A surface that mixes small, nonpolar side chains with charged arginines and glutamates poses a double problem: a binder must fit closely against the first kind while giving the second acceptable polar neighbors. This site, spread over strands and loops of a bacterial WYL domain-containing protein, is such a surface. All structures and binding effects here are computed, and none is measured.

The target sequence is: MQQTDIDKLLRTAIRECRLVAFMLDQRPRRGEPHDYGLIDGEARLFFYQTGGASSSGRPLGWRWAVLSRVSDLHLLSEHFAGTRPAPSGRHVKWDTLLATVSPRDTNMEHTDEA

The starting binder is an antibody Fv: VH: EVQLQQSGTVLARPGASVKMSCEASGYTFTDYDMHWVKQRPGQGLEWIGAIDPEDGRTSYIQKFKGKAKLTAVTSTTSVYMELSSLTNEDSAVYYCTLAFDDNDLAYWGQGTLVTVSA VL: EIVLTQSPVTLSVTPGDSVSLSCRASRDILVFLHWFQQTSHESPRLLIKYATTLQSGIPSRFSGSGSGTDFTLSINSVETEDFGMYFCQQSIDTPFTFGGGTKLEIK

Folding the sequences together gives this model.
């Protein structure tokens, strides 16, 4: 998968609040893409992992992905609700923020996925 | 330590409704989705849907929309599935099942047998 | 929805034989594929998660391989307790789905 394909897919996923799945350092990840941008010339994704393997054997939570180490990025049909309380990628000092999840109203209704 | 205890066998007539339960213990109930799976005798496994017990959000496979209804009660750490308009095709064992970290369904209830007969 | 097709439907073997069971996905699921065993009248038991990772407490004669759309469960030297049904399941996207199963039976 080329970097331009990754860029388009992440922007779509973040805009539409859709989950993604990918390999990071040969380990499967699926989760909520929240913030995508550049830090020190390096493209990075800040995401909330909802499934897949982790390096610690411990599970869900905020993760960084350096996009040069990401492969097989897939856009999923599953959606997420939007921003999470904290910590969030909004406190990170990005050199360039390319996409970020829009703030969510706390009165959001339940959605049915299938 | 994780346990999923399901309600007992149901004998029902066509057209009736049934509500079965799955009581969870040994973990933080609201942290993980509860999944439900159908198995007809001698046949394969069919995912029905799941519920997030924190906010009650549900998802269903298309054929079970309108047939199955999942609800959760945090105070008793229990999930319920109601099946409506029962037919012979609903005769099956129904499992609740749980995945923690990897979306691997590692913990299963013992199953609830539903038999629908005239 | 993602369809998982298992083959063969039935596999008849003698204890001590080594066997392979196939699961094919209708689209790329990376390694989000899990294998379950179900012996008579019991709940399914997780054997392999994420195509290759052996679940704690499962004998090392079980192994998994594959990625993308083609996956294999291997049993090296089948033992009498291994006879039963084997199912694959994908967890990449909802609705999660199971394969139709392979019955491993004594010849």
């Amino acid at each position: 998968m080329q970097q331009t394909d990754i860029d388009k897919l992440l922007r779509t996923a973040i805009r539409e609040c859709r989950l993604v799945a990918f390999m990071l350092d040969q380990r499967p990840r699926r989760g909520e893409p929240h913030d995508y941008g550049l830090i020190d010339g390096e493209a990075r994704l800040f995401f909330y992992q909802t499934g897949g393997a982790s390096s610690s054997g411990r599970p869900l939570g905020w993760r960084w992905a350096v996009l040069s180490r990401v492969s097989d990025l897939h856009l999923l049909s599953e959606h997420f609700a939007g921003t999470r309380p904290a910590p969030s990628g909004r406190h990170v000092k990005w050199d360039t923020l390319l996409a970020t999840v829009s703030p969510r109203d706390t009165n959001m209704e339940h959605t049915d996925e299938a | 330590e994780v346990q999923l205890q399901q309600s007992g066998t149901v004998l029902a007539r066509p057209g009736a409704s049934v509500k079965m339960s799955c009581e969870a213990s040994g973990y933080t109930f609201t942290d993980y989705d509860m999944h439900w799976v159908k198995q007809r005798p001698g046949q394969g496994l069919e995912w029905i849907g799941a519920i997030d017990p924190e906010d009650g959000r549900t998802s269903y496979i298309q054929k079970f929309k309108g047939k199955a209804k999942l609800t959760a009660v945090t105070s008793t750490t229990s999930v319920y599935m109601e099946l409506s308009s029962l037919t012979n095709e609903d005769s099956a064992v129904y499992y609740c099942t749980l995945a923690f970290d990897d979306n691997d369904l590692a913990y299963w209830g013992q199953g609830t047998l539903v038999t629908v007969s005239a | 929805e993602i369809v998982l097709t298992q083959s063969p439907v039935t596999l008849s073997v003698t204890p001590g034989d080594s066997v392979s069971l196939s699961c094919r996905a209708s689209r790329d699921i990376l390694v989000f594929l899990h294998w379950f065993q179900q012996t008579s009248h019991e709940s399914p038991r997780l054997l392999i998660k994420y195509a290759t990772t052996l679940q704690s407490g499962i004998p090392s004669r079980f192994s998994g391989s594959g990625s993308g759309t083609d996956f294999t469960l291997s049993i090296n030297s089948v033992e009498t307790e291994d006879f039963g049904m084997y199912f694959c399941q994908q967890s990449i996207d909802t609705p999660f789905t199971f394969g139709g199963g392979t019955k491993l039976e004594i010849k």

Numbering runs sequentially along each chain, without an antibody numbering scheme. Binder residues are marked heavy or light, and unmarked residues belong to the target. At the outset, most contacts come from the light chain's three binding loops, CDR-L1 to CDR-L3.

What happens on changing light phenylalanine 32 to leucine, in CDR-L1? The swap is predicted to weaken binding greatly. The original ring lies against Ala21, Pro28, Arg29 and Arg30, whereas the leucine design has no reliable placement on the target. Leucine is also hydrophobic, so the broad, flat shape of the ring may be what matters.

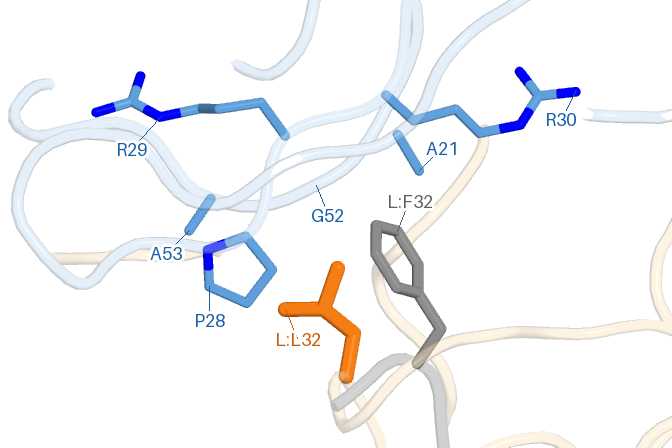
Light phenylalanine 32 to leucine near Ala21, Pro28, Arg29 and Arg30, with the old side chain gray, the new one orange and the target's residues blue. Here and below, any dashes link polar atoms that lie close in one sampled model; the description keeps to bonds found in a majority of the models.

How does heavy proline 53 to threonine, in CDR-H2, fare? The modelled interaction gets stronger, and this becomes the best design so far. Neither residue keeps steady contact with the target, but heavy Asn103 gains a hydrogen bond to the Thr50 backbone. Removing proline's rigid ring may let the heavy loops settle differently, an indirect effect that the contacts cannot confirm.

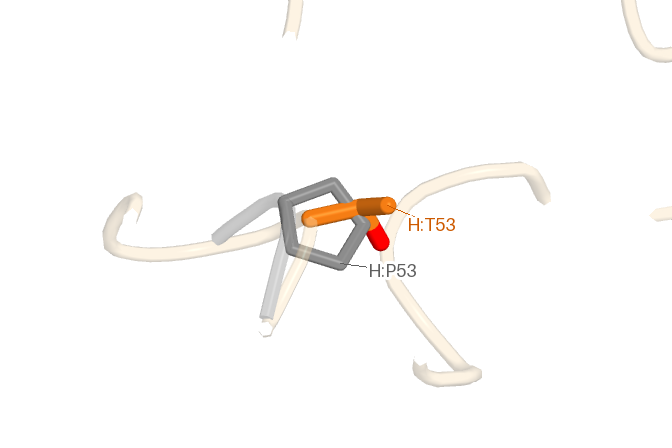
Heavy proline 53 to threonine, with the old binder laid onto the new pose and no target residue close enough to draw.

With heavy Thr53 kept, what comes of heavy aspartate 55 to glutamate together with light phenylalanine 96 to asparagine? Predicted affinity is about the same, and the pair is not adopted. Heavy position 55 makes no lasting contact either way, while light Asn96 gives up the ring's packing on Arg30. The binder shifts, adding packing on His74 and Leu76 but losing the bond to Thr50. Gains and losses may cancel.

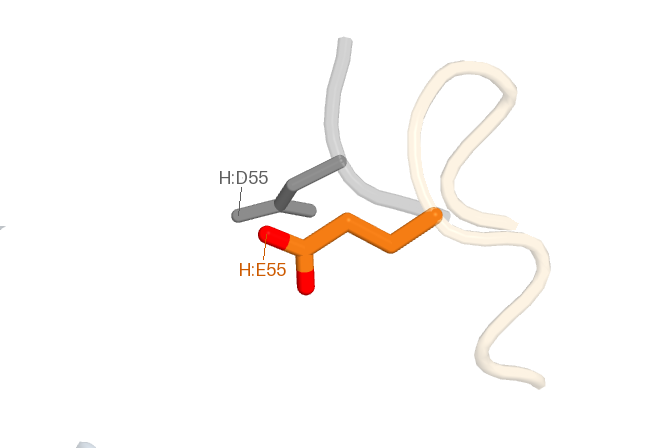
Heavy aspartate 55 to glutamate, with no target residue near enough to show.

What about a larger ring, light phenylalanine 32 to tryptophan? This is expected to reduce affinity sharply. The model no longer settles on a dependable complex. The space beside Pro28 and Arg30 may be too confined for a double ring, so being aromatic does not appear to be enough.

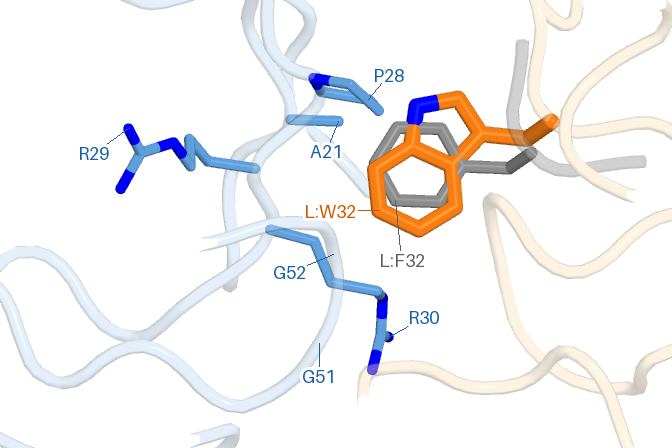
Light phenylalanine 32 to tryptophan, shown with Ala21, Pro28, Arg29 and Arg30.

And the same enlargement in CDR-L3, light phenylalanine 96 to tryptophan? It is computed to be unfavorable. Phenylalanine rests against Arg30, but tryptophan finds no steady partner. Asparagine also lost this contact without an overall penalty, albeit alongside another swap, so awkward bulk may matter more than the missing contact.

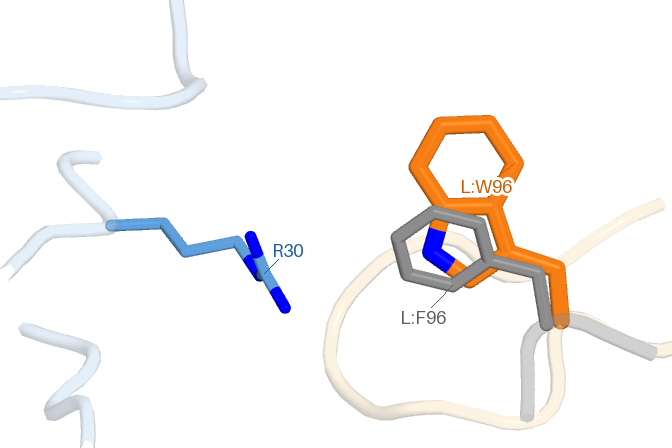
Light phenylalanine 96 to tryptophan beside Arg30.

What follows from light aspartate 28 to tyrosine combined with light threonine 94 to tyrosine? The modelled interaction gets much weaker. Light Asp28 had hydrogen-bonded to His74, and light Thr94 had nestled against Glu78. With both replaced, the binder's position is uncertain. Large rings may crowd these polar spots, though either swap could be responsible.

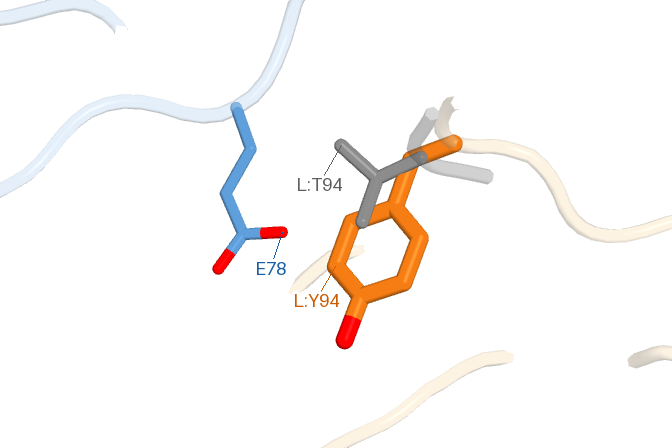
Light threonine 94 to tyrosine next to Glu78.

How does a flexible chain do, with light phenylalanine 32 to methionine? The swap is predicted to weaken binding severely, and no trustworthy pose emerges. Methionine can bend to fit many pockets, but it presumably cannot reproduce the flat face that phenylalanine presents to Pro28 and the neighboring arginines.

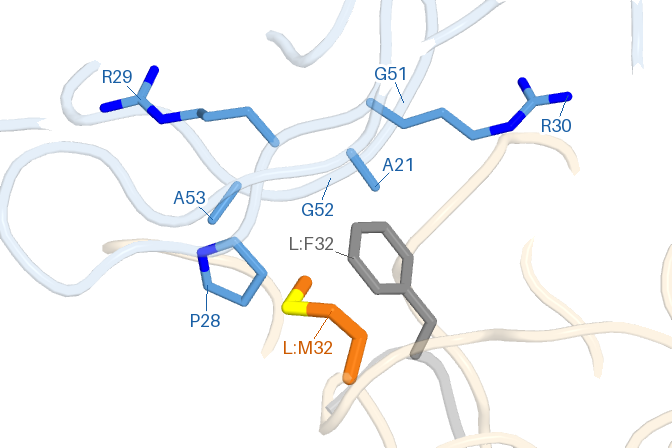
Light phenylalanine 32 to methionine among Ala21, Pro28, Arg29 and Arg30.

What if heavy asparagine 103 to glycine, in CDR-H3, accompanies light phenylalanine 32 to methionine? The pair is computed to be highly unfavorable, again without a convincing complex. Glycine removes a side chain that bonded to the Thr50 backbone and touched Gly51 and Leu60. Since the methionine alone has a similarly large effect, this design says little about the glycine.

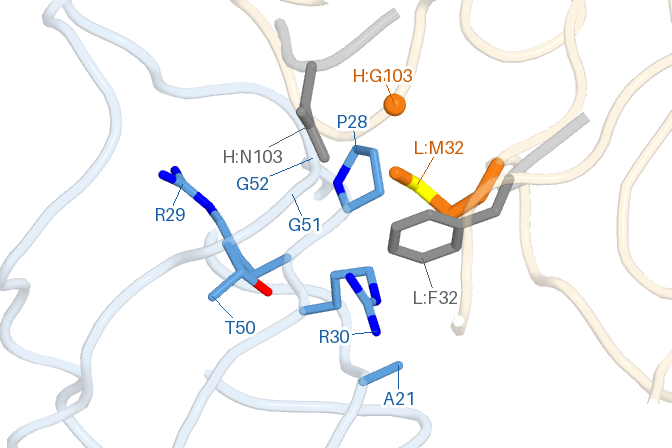
Light phenylalanine 32 to methionine and heavy asparagine 103 to glycine, laid onto the earlier design's pose near Pro28, Arg30, Thr50 and Gly51.

Where does heavy asparagine 103 to aspartate, paired with light aspartate 93 to threonine, lead? It is expected to reduce affinity greatly, and the binder cannot be placed with confidence. Light Asp93 had packed against Leu76 and hydrogen-bonded to Ser77 and the Glu78 backbone, despite the like charge of Glu78. Threonine may not reproduce those bonds, while heavy Asp103 lacks the amide hydrogens that asparagine can offer a backbone carbonyl. The two effects cannot be separated.

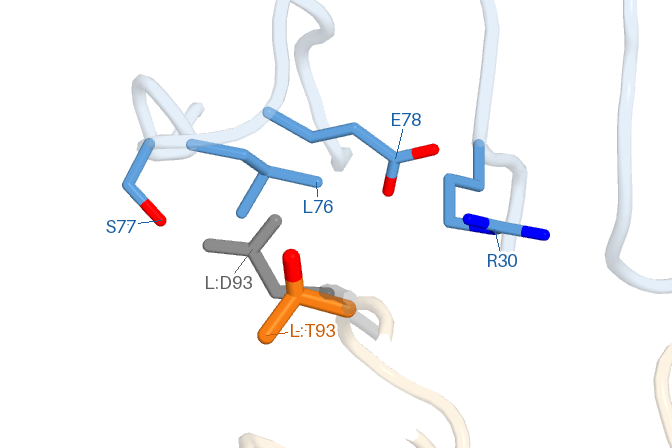
Light aspartate 93 to threonine, with Arg30, Leu76, Ser77 and Glu78.

What is the effect of light phenylalanine 32 to tyrosine plus light aspartate 93 to glycine? Modelled binding becomes far weaker, with no dependable arrangement of the partners. Tyrosine adds a hydroxyl to the ring lying by Pro28, and glycine removes the side chain that engaged Ser77. Either could be costly, so tyrosine is not judged on its own.

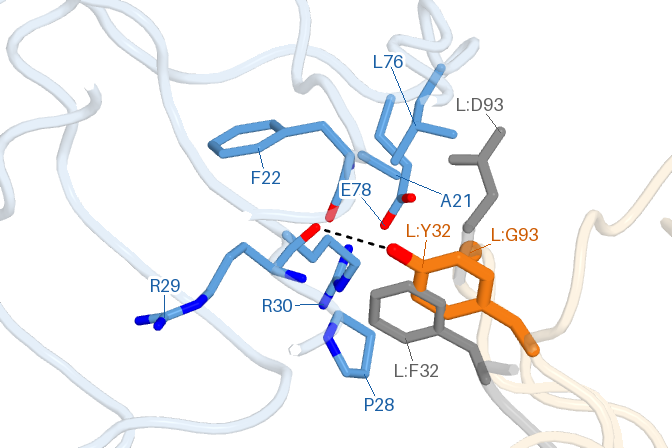
Light phenylalanine 32 to tyrosine and light aspartate 93 to glycine, near Pro28, Arg30, Leu76 and Glu78.

How about heavy aspartate 102 to glutamate with light tyrosine 50 to glutamate, in CDR-L2? Together they are predicted to weaken binding markedly. Heavy Glu102 packs against Gly52, which the aspartate only grazed. Light Glu50 still reaches Pro28 but loses tyrosine's packing and backbone hydrogen bond at Gly52, and heavy Asn103 lets go of Thr50. A charged chain seems a poor substitute for a ring beside proline, although this design alone cannot assign the cause.

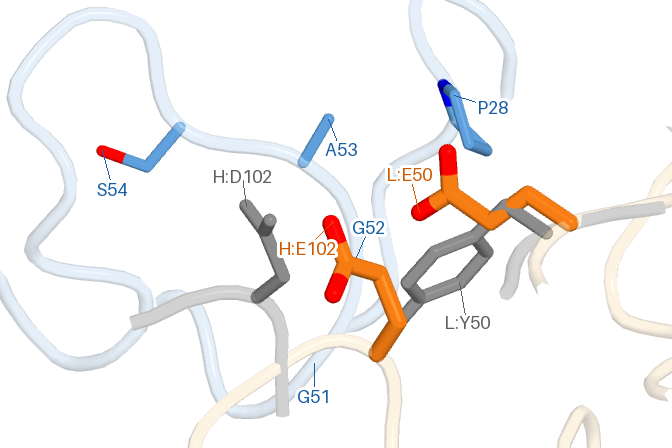
Light tyrosine 50 to glutamate and heavy aspartate 102 to glutamate, with Pro28, Gly52, Ala53 and Ser54.

What does light serine 91 to aspartate do in CDR-L3? It is expected to enhance affinity, and it joins heavy Thr53 in the best design so far. Both residues merely brush Arg30. Elsewhere, heavy Asp101 comes to rest on Arg58, while heavy Asn103 leaves Thr50 and Gly51. A negative charge near Arg30 could be attractive, but no salt bridge appears, so the explanation is tentative.

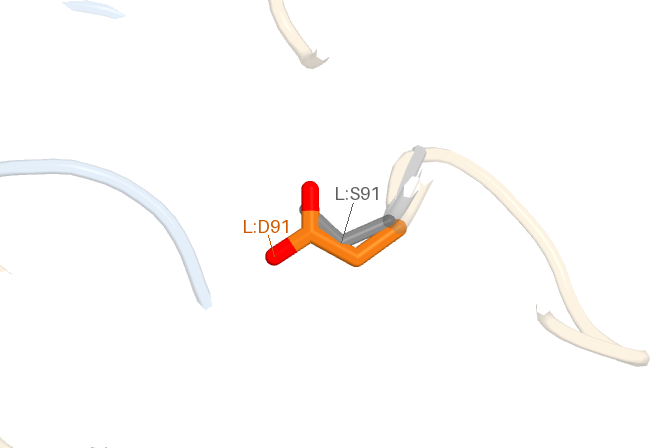
Light serine 91 to aspartate, with no target residue within drawing range.

On this background, what does heavy aspartate 102 to glutamate do alone? The modelled interaction is essentially unchanged, and the aspartate stays. Either acid packs against Ala53, though heavy Asp101 loses touch with Arg58. This tolerance suggests that light Glu50 was the costly member of the earlier pair.

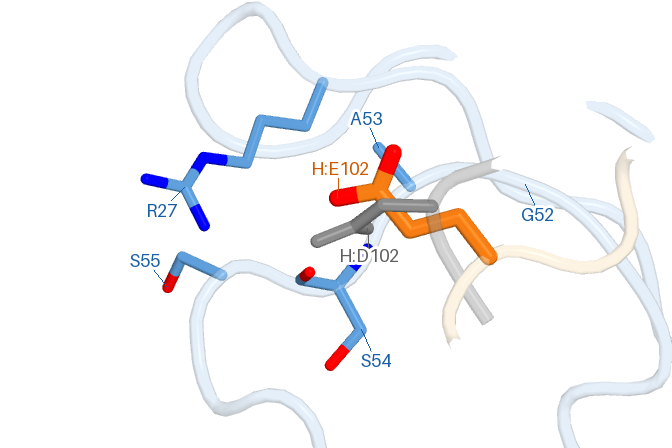
Heavy aspartate 102 to glutamate near Arg27, Gly52, Ala53 and Ser54.

What results from light proline 95 to isoleucine, also in CDR-L3? The swap is computed to be unfavorable. Neither residue steadily touches the target, yet the binder moves. New contacts include a salt bridge from heavy Asp102 to Arg27, but light Asp28 loses its bond to His74 and light Leu30 leaves Ala21. This proline probably shapes its loop and thereby helps position the light chain.

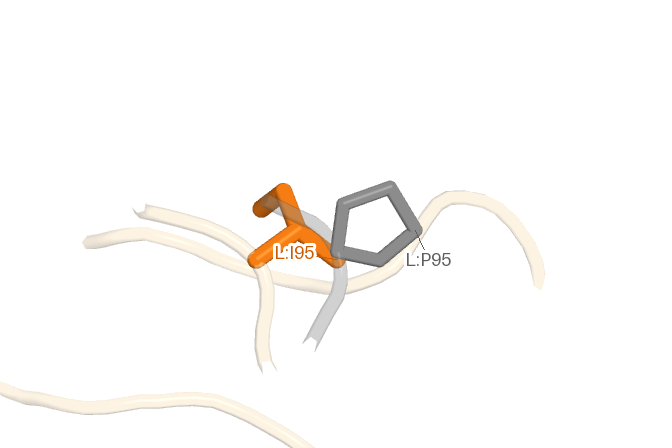
Light proline 95 to isoleucine, with the old binder superposed on the new pose and no target residue close enough to draw.

What happens with heavy aspartate 33 to isoleucine, in CDR-H1, and heavy phenylalanine 100 to isoleucine, in CDR-H3? The pair is predicted to strengthen binding, and both swaps enter the best design so far. Neither original residue had a steady target partner. Now heavy Ile33 packs against Leu60, and heavy Ile100 just reaches Gly52. Heavy Glu54 gains a hydrogen bond to Tyr48, heavy Asp55 forms a salt bridge with Arg84, and heavy Asp101 moves from Arg58 to Pro59. A hydrocarbon side chain should suit Leu60 better than a charge does, but the credit belongs to the pair.

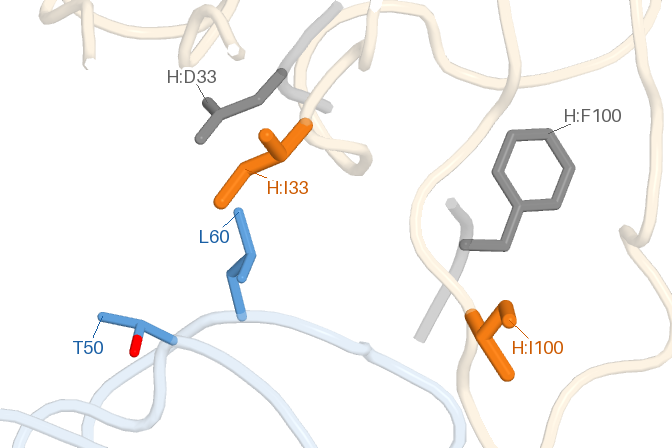
Heavy aspartate 33 to isoleucine and heavy phenylalanine 100 to isoleucine, with Thr50 and Leu60.

How does light tyrosine 50 to asparagine compare? The modelled interaction gets weaker, so the tyrosine stays. Like glutamate before it, asparagine retains Pro28 but loses both the packing and the hydrogen bond at Gly52. Heavy-chain contacts with Pro59 and Gly57 also slip. Tyrosine's length and ring apparently let it span Pro28 and Gly52 at once.

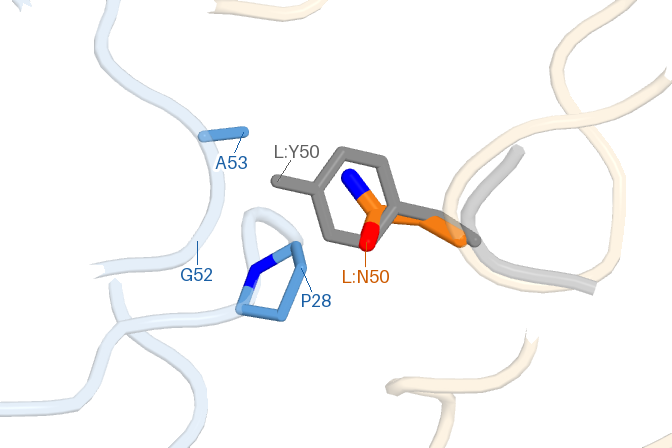
Light tyrosine 50 to asparagine beside Pro28, Gly52 and Ala53.

The best design overall carries heavy Ile33, heavy Thr53, heavy Ile100 and light Asp91. Its interface is modelled with confidence, and it is predicted to bind far more strongly than the starting antibody.

Its sequence is: VH: EVQLQQSGTVLARPGASVKMSCEASGYTFTDYIMHWVKQRPGQGLEWIGAIDTEDGRTSYIQKFKGKAKLTAVTSTTSVYMELSSLTNEDSAVYYCTLAIDDNDLAYWGQGTLVTVSA VL: EIVLTQSPVTLSVTPGDSVSLSCRASRDILVFLHWFQQTSHESPRLLIKYATTLQSGIPSRFSGSGSGTDFTLSINSVETEDFGMYFCQQDIDTPFTFGGGTKLEIK

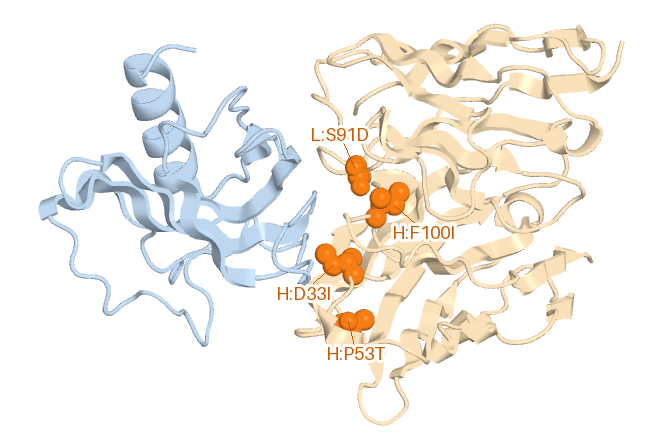
The whole final complex, with the target pale blue, the binder pale orange and the side chains that differ from the start as orange spheres.

For this target, the predictions favor a light chain that covers the strands around Ala21 and Pro28. Light position 32 calls for phenylalanine against Pro28, Arg29 and Arg30, and light position 50 for a tyrosine reaching from Pro28 to the Gly52 backbone. Light Leu30, light Val31 and light Ile92 supply surrounding hydrophobic packing, while light Phe96 rests on Arg30 and an acid is preferred at light position 91. The small polar residues light Asp28, light Asp93 and light Thr94 bond to His74, Ser77 and Glu78 and seem worth keeping, though they were changed only in pairs.

On the heavy chain, the predictions favor threonine over proline at position 53 and the isoleucine pair at 33 and 100, with the former meeting Leu60. Heavy-chain acids face Tyr48, Arg84 and Arg27, and heavy position 102 accepts either aspartate or glutamate. The changes to avoid are leucine, methionine or tryptophan at light 32, shorter polar side chains at light 50, tryptophan at light 96, and isoleucine in place of light Pro95, whose role appears to be holding its loop in shape.